# Mutating a minibinder against phosphopantetheine adenylyltransferase

A tyrosine stands out in this site on bacterial phosphopantetheine adenylyltransferase, offering a binder both a ring to lean on and a hydroxyl to hydrogen-bond with. Here an 83-residue minibinder was mutated against that site. All structures and binding changes below were computed, and none was measured.

Target sequence: MGKRVVYPGTFDPPHYGHLDIVKRSARIFDEVVVAVAKKPRKFLLFDAEERVKMFEKMVEDIPNVEVKMFDCLLVDFMKREGINVIVRGVRLFTDFEYELQIALTNYKLAGVETVFMMPSQEYIHISSTIVRDVASYCGDLDNMVHPYVKQKLREKFNCGS

Starting binder: QRVEFTEEQREELRRILRAMREAIDEAEPAAEDEDDEERRIDLEENVALYERSVEAGTGPEGFEDFLRDLDRRFLRFLRRLLQ

Predicted complex (target, then binder):
């Protein structure tokens, strides 16, 4: 049975932890849709088009992955796309009580399943918050983000060459 | 399998959801922590989905008990999410 899954998030910016989840999902599922949230209620470093472009660059060599944006409830996006499975990344300090509540709500109200996936040990410590913090001091982003994302971060913070 | 809510049930569920939304709006997230902001956004989406069910007048079997149980735990969730 072929399965399309959605991997939703803000991705501000996308990083290697996100990419690892996508790669692992792409080996398990027939198609992975990375769904970039267009307008969360908080300030973002990059707009939705920039975040989509960054993720597209990261996954350009993975044929069964596509990147889309959405500006509605995730479950409405999923219904429109015919997707019934959500992949959520977990990190070292993920609050599973919280994640189980989200998954339970989505299942009870929208009939969707949730799969939790952990990045490899190499990337489990990376978060967009850490990436933005390191970038704000023009720090070393190697091993955290794709070169295209690194370039955009350095431009945003005027880090020179 | 969906069941219809009585008007009394809808009124109580609306009160519960209003209290949840007020608590989310009053909470002060750690602004620089993306994980806390993502969790707050996820909670807002859950509440919106609950509100949709109540406005439609129907929900899955056990939905009322589910929301009452969540209401009892909701402030604990917020405190863990937004510290």
């Amino acid at each position: 049975m072929g399965k399309r899954v959605v991997y939703p998030g803000t991705f501000d910016p996308p990083h290697y932890g996100h990419l690892d989840i996508v790669k692992r999902s792409a080996r398990i599922f027939d198609e992975v849709v990375v769904a970039v949230a267009k307008k969360p209620r908080k300030f973002l470093l990059f707009d939705a088009e920039e975040r989509v472009k960054m993720f597209e660059k990261m996954v350009e060599d993975i044929p069964n992955v596509e990147v889309k944006m959405f500006d509605c409830l995730l479950v409405d996006f999923m219904k429109r796309e015919g997707i019934n499975v959500i992949v959520r990344g977990v990190r070292l300090f993920t609050d599973f009580e919280y994640e189980l509540q989200i998954a339970l709500t989505n299942y009870k109200l929208a009939g969707v399943e949730t799969v939790f996936m952990m990045p490899s040990q190499e990337y489990i410590h990376i978060s967009s918050t850490i990436v933005r913090d390191v970038a704000s001091y023009c720090g070393d982003l190697d091993n955290m983000v794709h070169p295209y994302v690194k370039q955009k971060l350095r431009e945003k913070f005027n880090c020179g060459s | 399998q969906r069941v219809e809510f009585t008007e009394e049930q809808r009124e109580e569920l609306r009160r519960i959801l209003r209290a949840m939304r007020e608590a989310i709006d009053e909470a002060e997230p750690a602004a620089e922590d993306e994980d806390d902001e993502e969790r707050r956004i996820d909670l807002e989406e859950n509440v919106a989905l609950y509100e949709r069910s109540v406005e439609a007048g129907t929900g899955p079997e056990g939905f009322e008990d589910f929301l009452r149980d969540l209401d009892r735990r909701f402030l604990r969730f917020l405190r863990r999410l937004l510290q």

The tyrosine, Tyr98, shared a target helix with Gln101, Ile102, Thr105 and Leu109. The binder's second and third helices lay against this stretch, while acidic residues on the second reached target arginines nearby. Each trial mutated the parent sequence, meaning the best design so far, and was judged against it.

Trial 1. The predicted binding outcome for L70Q, relative to the parent sequence, was a gain. Leu70, on the binder's third helix, had rested against target Gln101. Glutamine kept that contact and added a backbone-mediated hydrogen bond, so a polar residue may have suited this polar neighbour better. Binder Tyr50 and Arg73 lost their hydrogen bonds to Gln101, but binder Glu61 gained one to target Lys108. L70Q was carried forward.

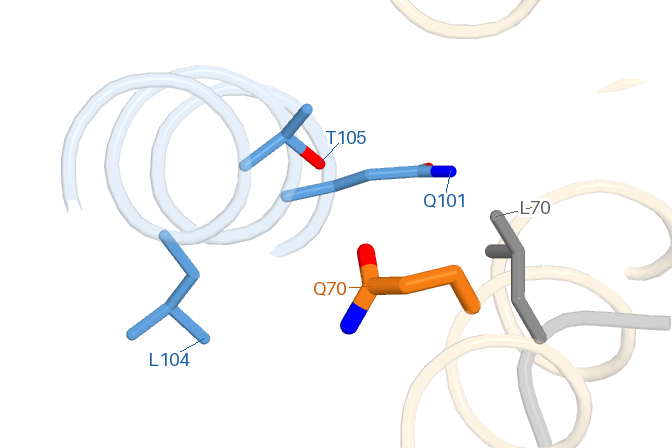
L70Q, with the old side chain gray, the new one orange, and target Gln101, Leu104 and Thr105 blue. These views use one predicted model apiece and draw its polar contacts as dashes; a bond that most other predictions lack is treated as absent in the text.

Trial 2. According to the structural model, L43F left binding about the same. Leu43, on the binder's second helix, had only grazed target Gln101 and Ile102. The larger ring packed against Ile102, but binder Asp42 lost its hydrogen bond to target Tyr98, perhaps cancelling the benefit. Leucine stayed.

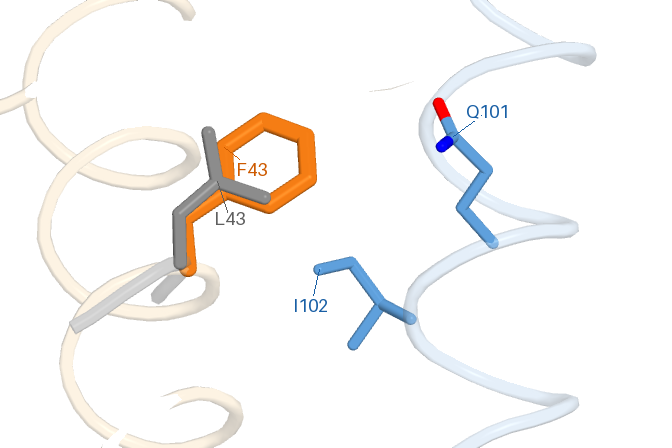
L43F beside target Gln101 and Ile102.

Trial 3. Variant R52M behaved in the model as a compromised binder. Arg52, on the binder's second helix, had formed a salt bridge with target Asp76, whereas methionine merely brushed target Leu73. Losing the charge pair was the likely cost.

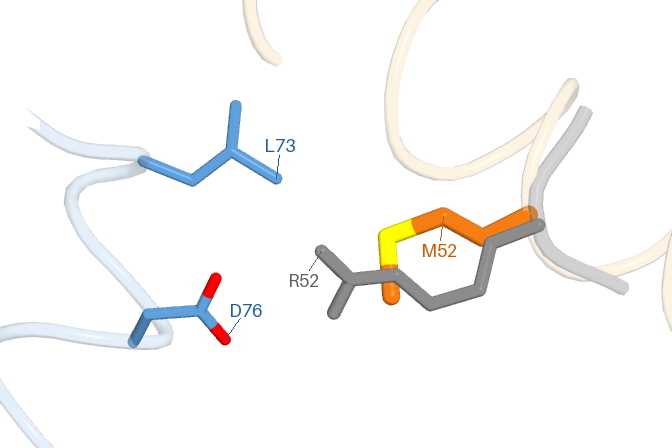
R52M with target Leu73 and Asp76.

Trial 4. For F74L, the computed outcome was a gain over the parent sequence. Phe74, on the binder's third helix, had scarcely met target Gln101. With leucine, the position made a backbone hydrogen bond to it, and binder Asn46 and Gln70 bonded to Gln101's backbone. The smaller side chain may have let the helices settle more snugly. F74L was kept.

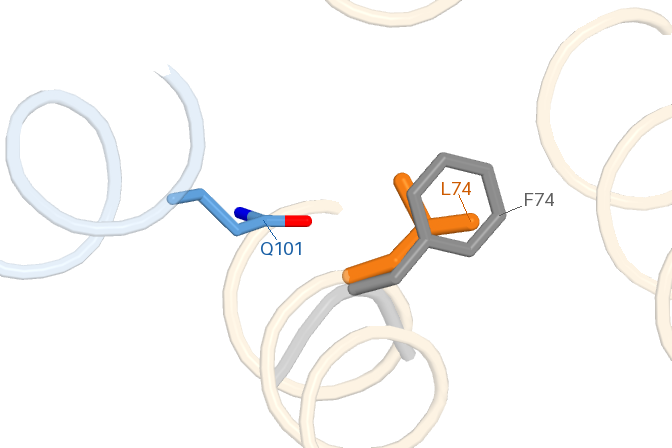
F74L next to target Gln101.

Trial 5. The model indicated that E32K left binding essentially unchanged. Glu32, in a binder loop, had no lasting target contact, and lysine only skimmed target Phe43. The position was probably too peripheral for its charge to matter, and the mutation was not kept.

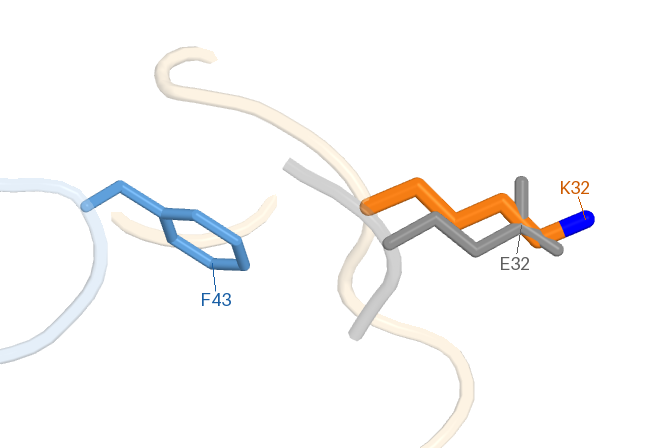
E32K near target Phe43.

Trial 6. Variant E37N+L43F+A48Y+R80K was predicted to be a weaker binder. On the binder's second helix, position 37 lost its packing against target Lys42 and Phe43, position 43 kept target Tyr98 but left Gln101, and Tyr48 gained contact with target Leu73. On the third, Lys80 failed to preserve arginine's salt bridge to target Asp95. The losses plausibly outweighed the new packing, though no single mutation could be blamed.

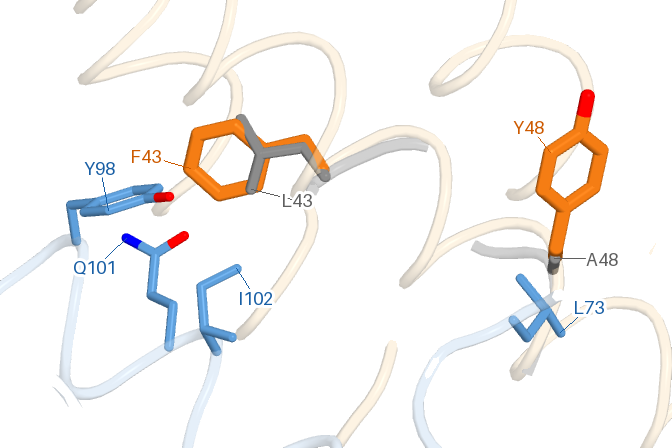
L43F+A48Y with target Leu73, Tyr98, Gln101 and Ile102.

Trial 7. Against the parent sequence, S53I came out as a predicted loss. Isoleucine on the binder's second helix packed against target Leu109, which serine had hardly reached. However, binder Leu49 lost contact with target Thr105, and binder Asn46 its bond to target Gln101, suggesting that the bulk disturbed its neighbours.

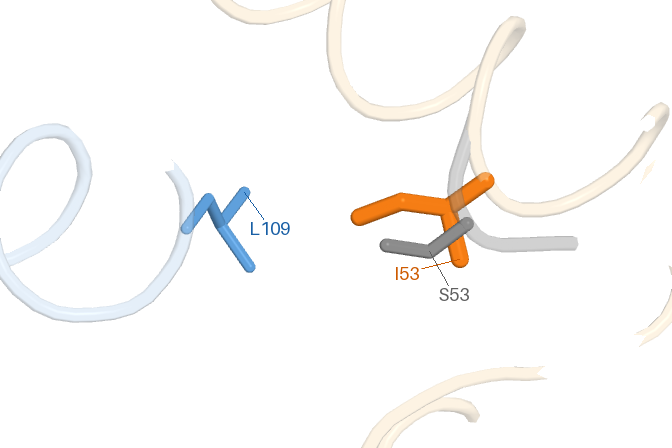
S53I beside target Leu109.

Trial 8. According to the model, F66A decreased binding. Phe66, on the binder's third helix, had covered target Leu104, Thr105 and Lys108, while alanine made no lasting contact. A methyl group was presumably too small to replace the ring's broad nonpolar face.

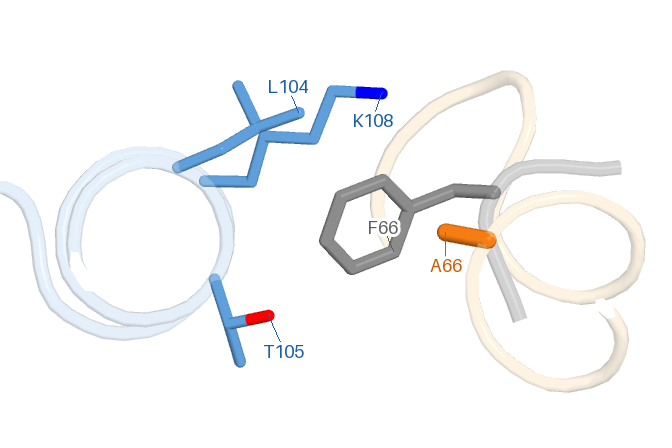
F66A with target Leu104, Thr105 and Lys108.

Trial 9. Variant E38D+R40F+G62E+D69E behaved as an improved binder in the prediction. On the binder's second helix, Glu38 had simply leaned on target Arg41. The shorter aspartate formed a salt bridge with it and a hydrogen bond to target Thr10. Binder positions 40 (second helix), 62 (loop) and 69 (third helix) had no stable target contact before or after. Asp38 offered the most visible explanation, but its effect was not isolated. All four mutations were carried forward.

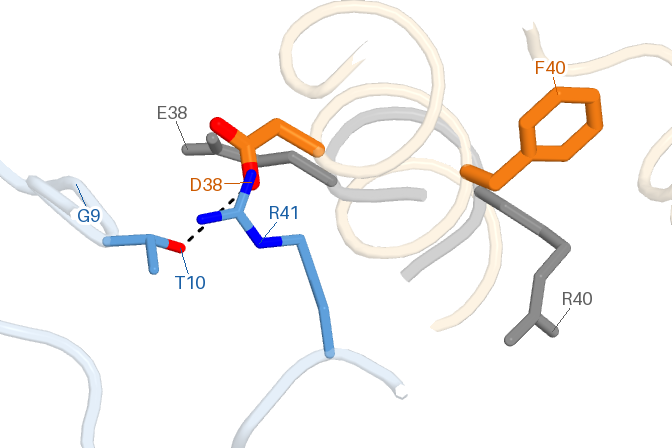
E38D+R40F with target Gly9, Thr10 and Arg41.

Trial 10. The predicted outcome for D38E+N46L+L74Q+R76D was a large loss. The variant could not be placed reliably, so its contacts were unknown. In the parent sequence, Asp38 had engaged target Thr10 and Arg41, Asn46 target Ile102 and Thr105, and Leu74 target Gln101. Binder Arg76 had paired with target Glu97, which an aspartate might repel, but the mutations' effects could not be separated.

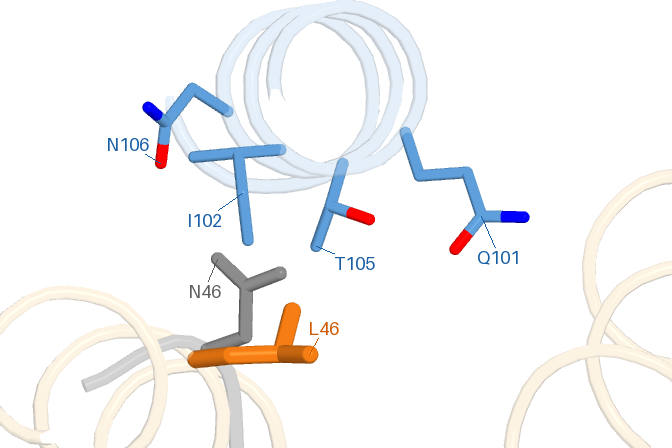
N46L with target Gln101, Ile102, Thr105 and Asn106.

Trial 11. In the structural model, N46Q weakened binding. Glutamine preserved this second-helix position's packing against target Ile102 and Thr105 and added hydrogen bonds to Gln101 and Thr105. Farther away, binder Glu37 lost its bond to the backbone of target Lys42. The richer local contacts did not explain the decline.

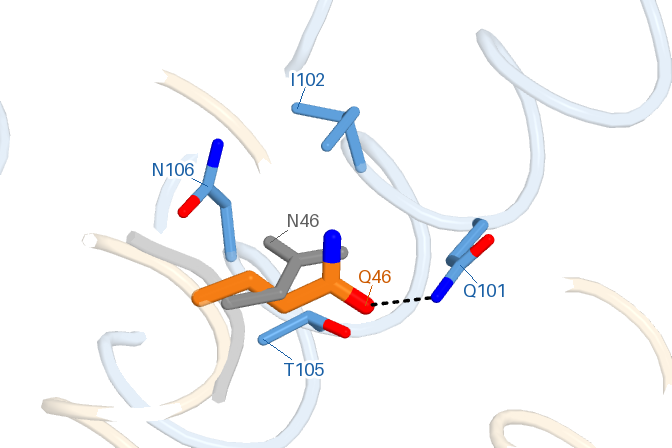
N46Q among target Gln101, Ile102, Thr105 and Asn106.

Trial 12. Variant D35W+S53F+F63Y+R73E was modelled as a severely compromised binder. Binder Trp35 found no steady partner, where aspartate had made only glancing contacts. Binder Phe53 gained packing against target Leu109 as position 63 largely lost it. Binder Glu73 gave up arginine's packing against target Glu97 and Gln101, possibly through repulsion between the acids. The whole binder also shifted, further obscuring the cause.

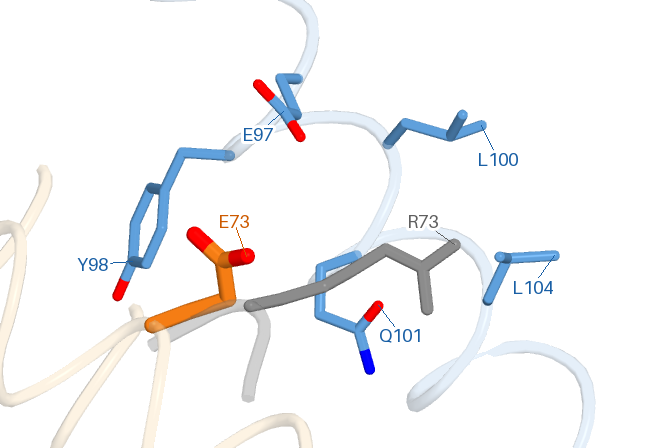
R73E with target Glu97, Tyr98, Leu100, Gln101 and Leu104.

Trial 13. Compared with the parent sequence, L49G was a computed loss. Leu49, on the binder's second helix, had nestled against target Leu73 and Val75, while glycine only grazed target Leu109. Removing the side chain probably uncovered that hydrophobic patch, and glycine may also have loosened the helix.

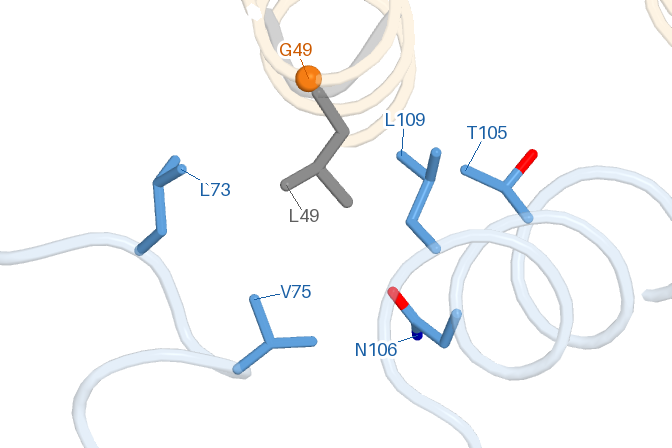
L49G with target Leu73, Val75, Thr105, Asn106 and Leu109.

Trial 14. According to the model, M20W+E34D+R39E+E45Q sharply decreased binding. Position 20, on the binder's first helix, lost a faint contact with target Gln101. On the second, Asp34 held target Thr129 but released Arg41 and Ser128. Binder Glu39 gained a salt bridge to target Arg91 but sat near target Glu99. Binder Gln45 traded a salt bridge with target Lys39 for a bond to the backbone of target Leu74. Lost anchors and repulsion may have acted together.

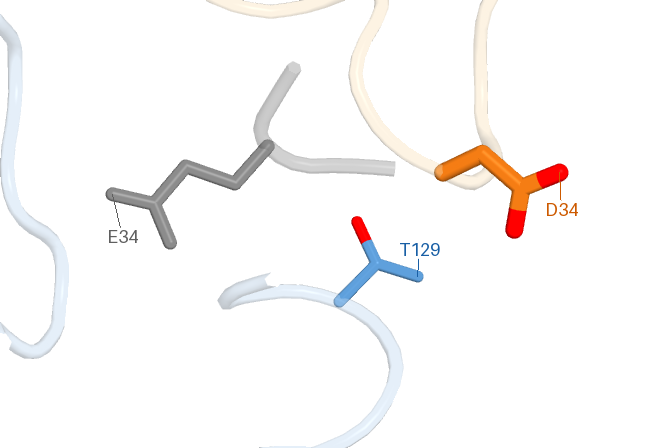
E34D beside target Thr129, with the old binder laid onto the new pose.

Trial 15. Variant M20N+P60E+E61Y+F63Y was predicted to be a far poorer binder. No trustworthy arrangement of the complex emerged. Binder Met20 had been marginal to the interface, but Pro60, Glu61 and Phe63, around the start of the third helix, had together held target Lys108 and Leu109. Disrupting that corner was one plausible cause.

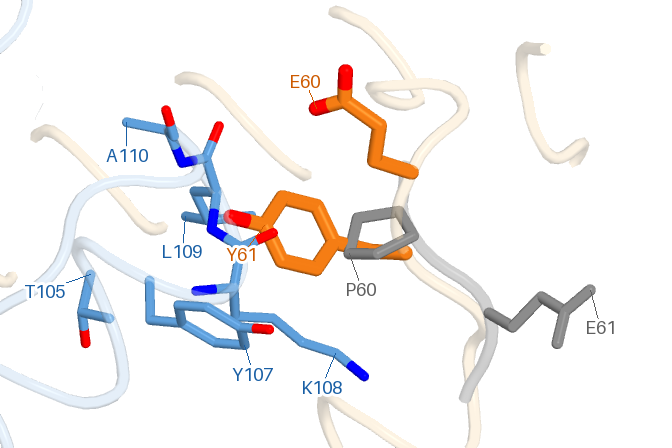
P60E+E61Y laid onto the earlier design's pose, with target Thr105, Tyr107, Lys108, Leu109 and Ala110.

Trial 16. For D33V+D35R+E45R+L49K, the computed outcome was a steep loss. The model found no dependable placement. Previously, binder Asp33 had touched target Thr129 from a loop, Asp35 had brushed target Arg91, Glu45 had paired with target Lys39, and Leu49 had covered target Leu73 and Val75. New positive charges facing basic and hydrophobic surfaces were probably a poor match.

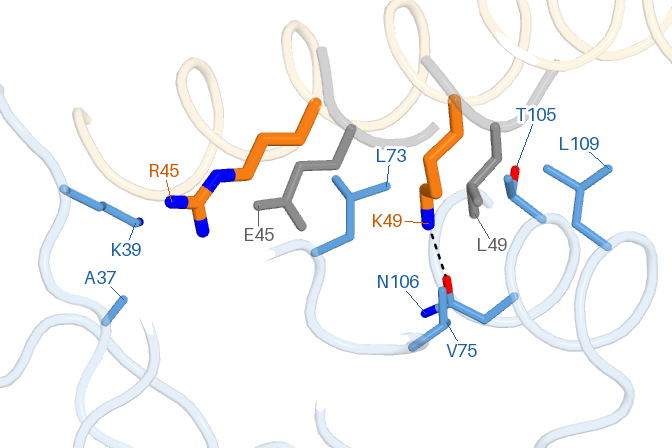
E45R+L49K with target Ala37, Lys39, Leu73, Val75, Thr105, Asn106 and Leu109.

Trial 17. The model indicated that D35N reduced binding. Asp35, on the binder's second helix, had lightly touched target Arg91, Ser127 and Thr129, and asparagine grazed only Arg91. Binder Asp33 also lost contact with target Thr129, and Glu37 its bond to target Lys42. The negative charge may have helped near this basic patch even without a salt bridge.

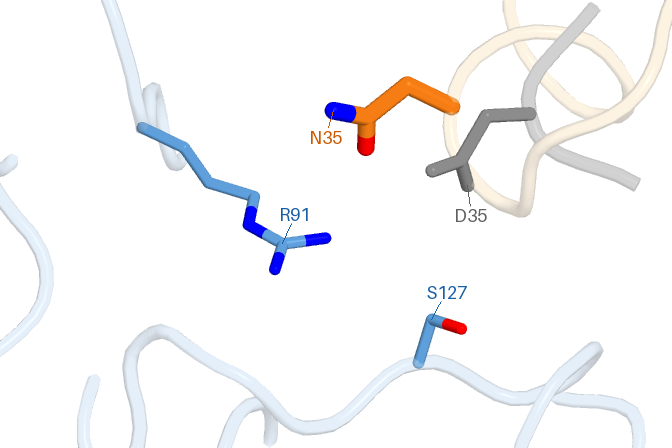
D35N near target Arg91 and Ser127.

The best design came from trial 9 and carried E38D+R40F+G62E+D69E+L70Q+F74L. It was predicted to bind far better than the start, with a confidently modelled interface.

Final binder: QRVEFTEEQREELRRILRAMREAIDEAEPAAEDEDDEDRFIDLEENVALYERSVEAGTGPEEFEDFLREQDRRLLRFLRRLLQ

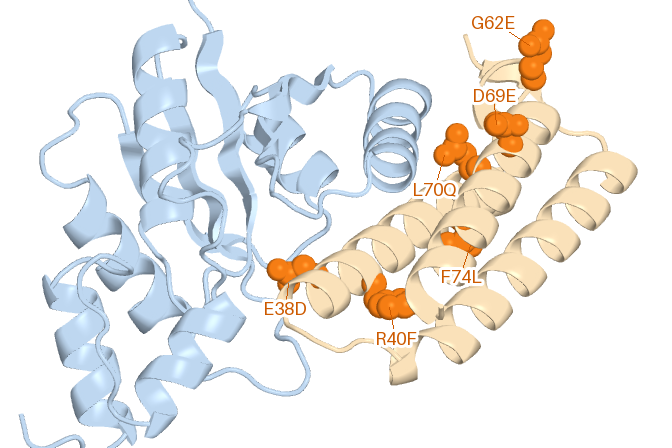
The final complex, with the target pale blue, the binder pale orange, and side chains that differ from the start as orange spheres.

The predictions favored a binder whose second helix presented acids to the target's basic residues: Glu37 and Asp38 to Arg41, Asp42 to Arg88, and Glu45 to Lys39, with binder Glu34 and Asp35 retained nearby. Where the target was acidic, they favored arginine, with binder Arg52 meeting Asp76, Arg76 meeting Glu97, and Arg80 meeting both Asp95 and Glu97.

Between these charges, the preferred design relied on nonpolar packing: binder Leu49 on target Leu73 and Val75, Phe66 across target Leu104, Thr105 and Lys108, Tyr50, Pro60 and Phe63 around target Leu109, and Leu43 and Phe77 on target Tyr98. Near target Gln101, the predictions preferred asparagine at binder position 46, glutamine at 70 and leucine at 74. They argued against stripping the side chains at 49 or 66, neutralizing 35 or 52, reversing several interface charges at once, and adding bulk at 46 or 53, even when it brought new contacts.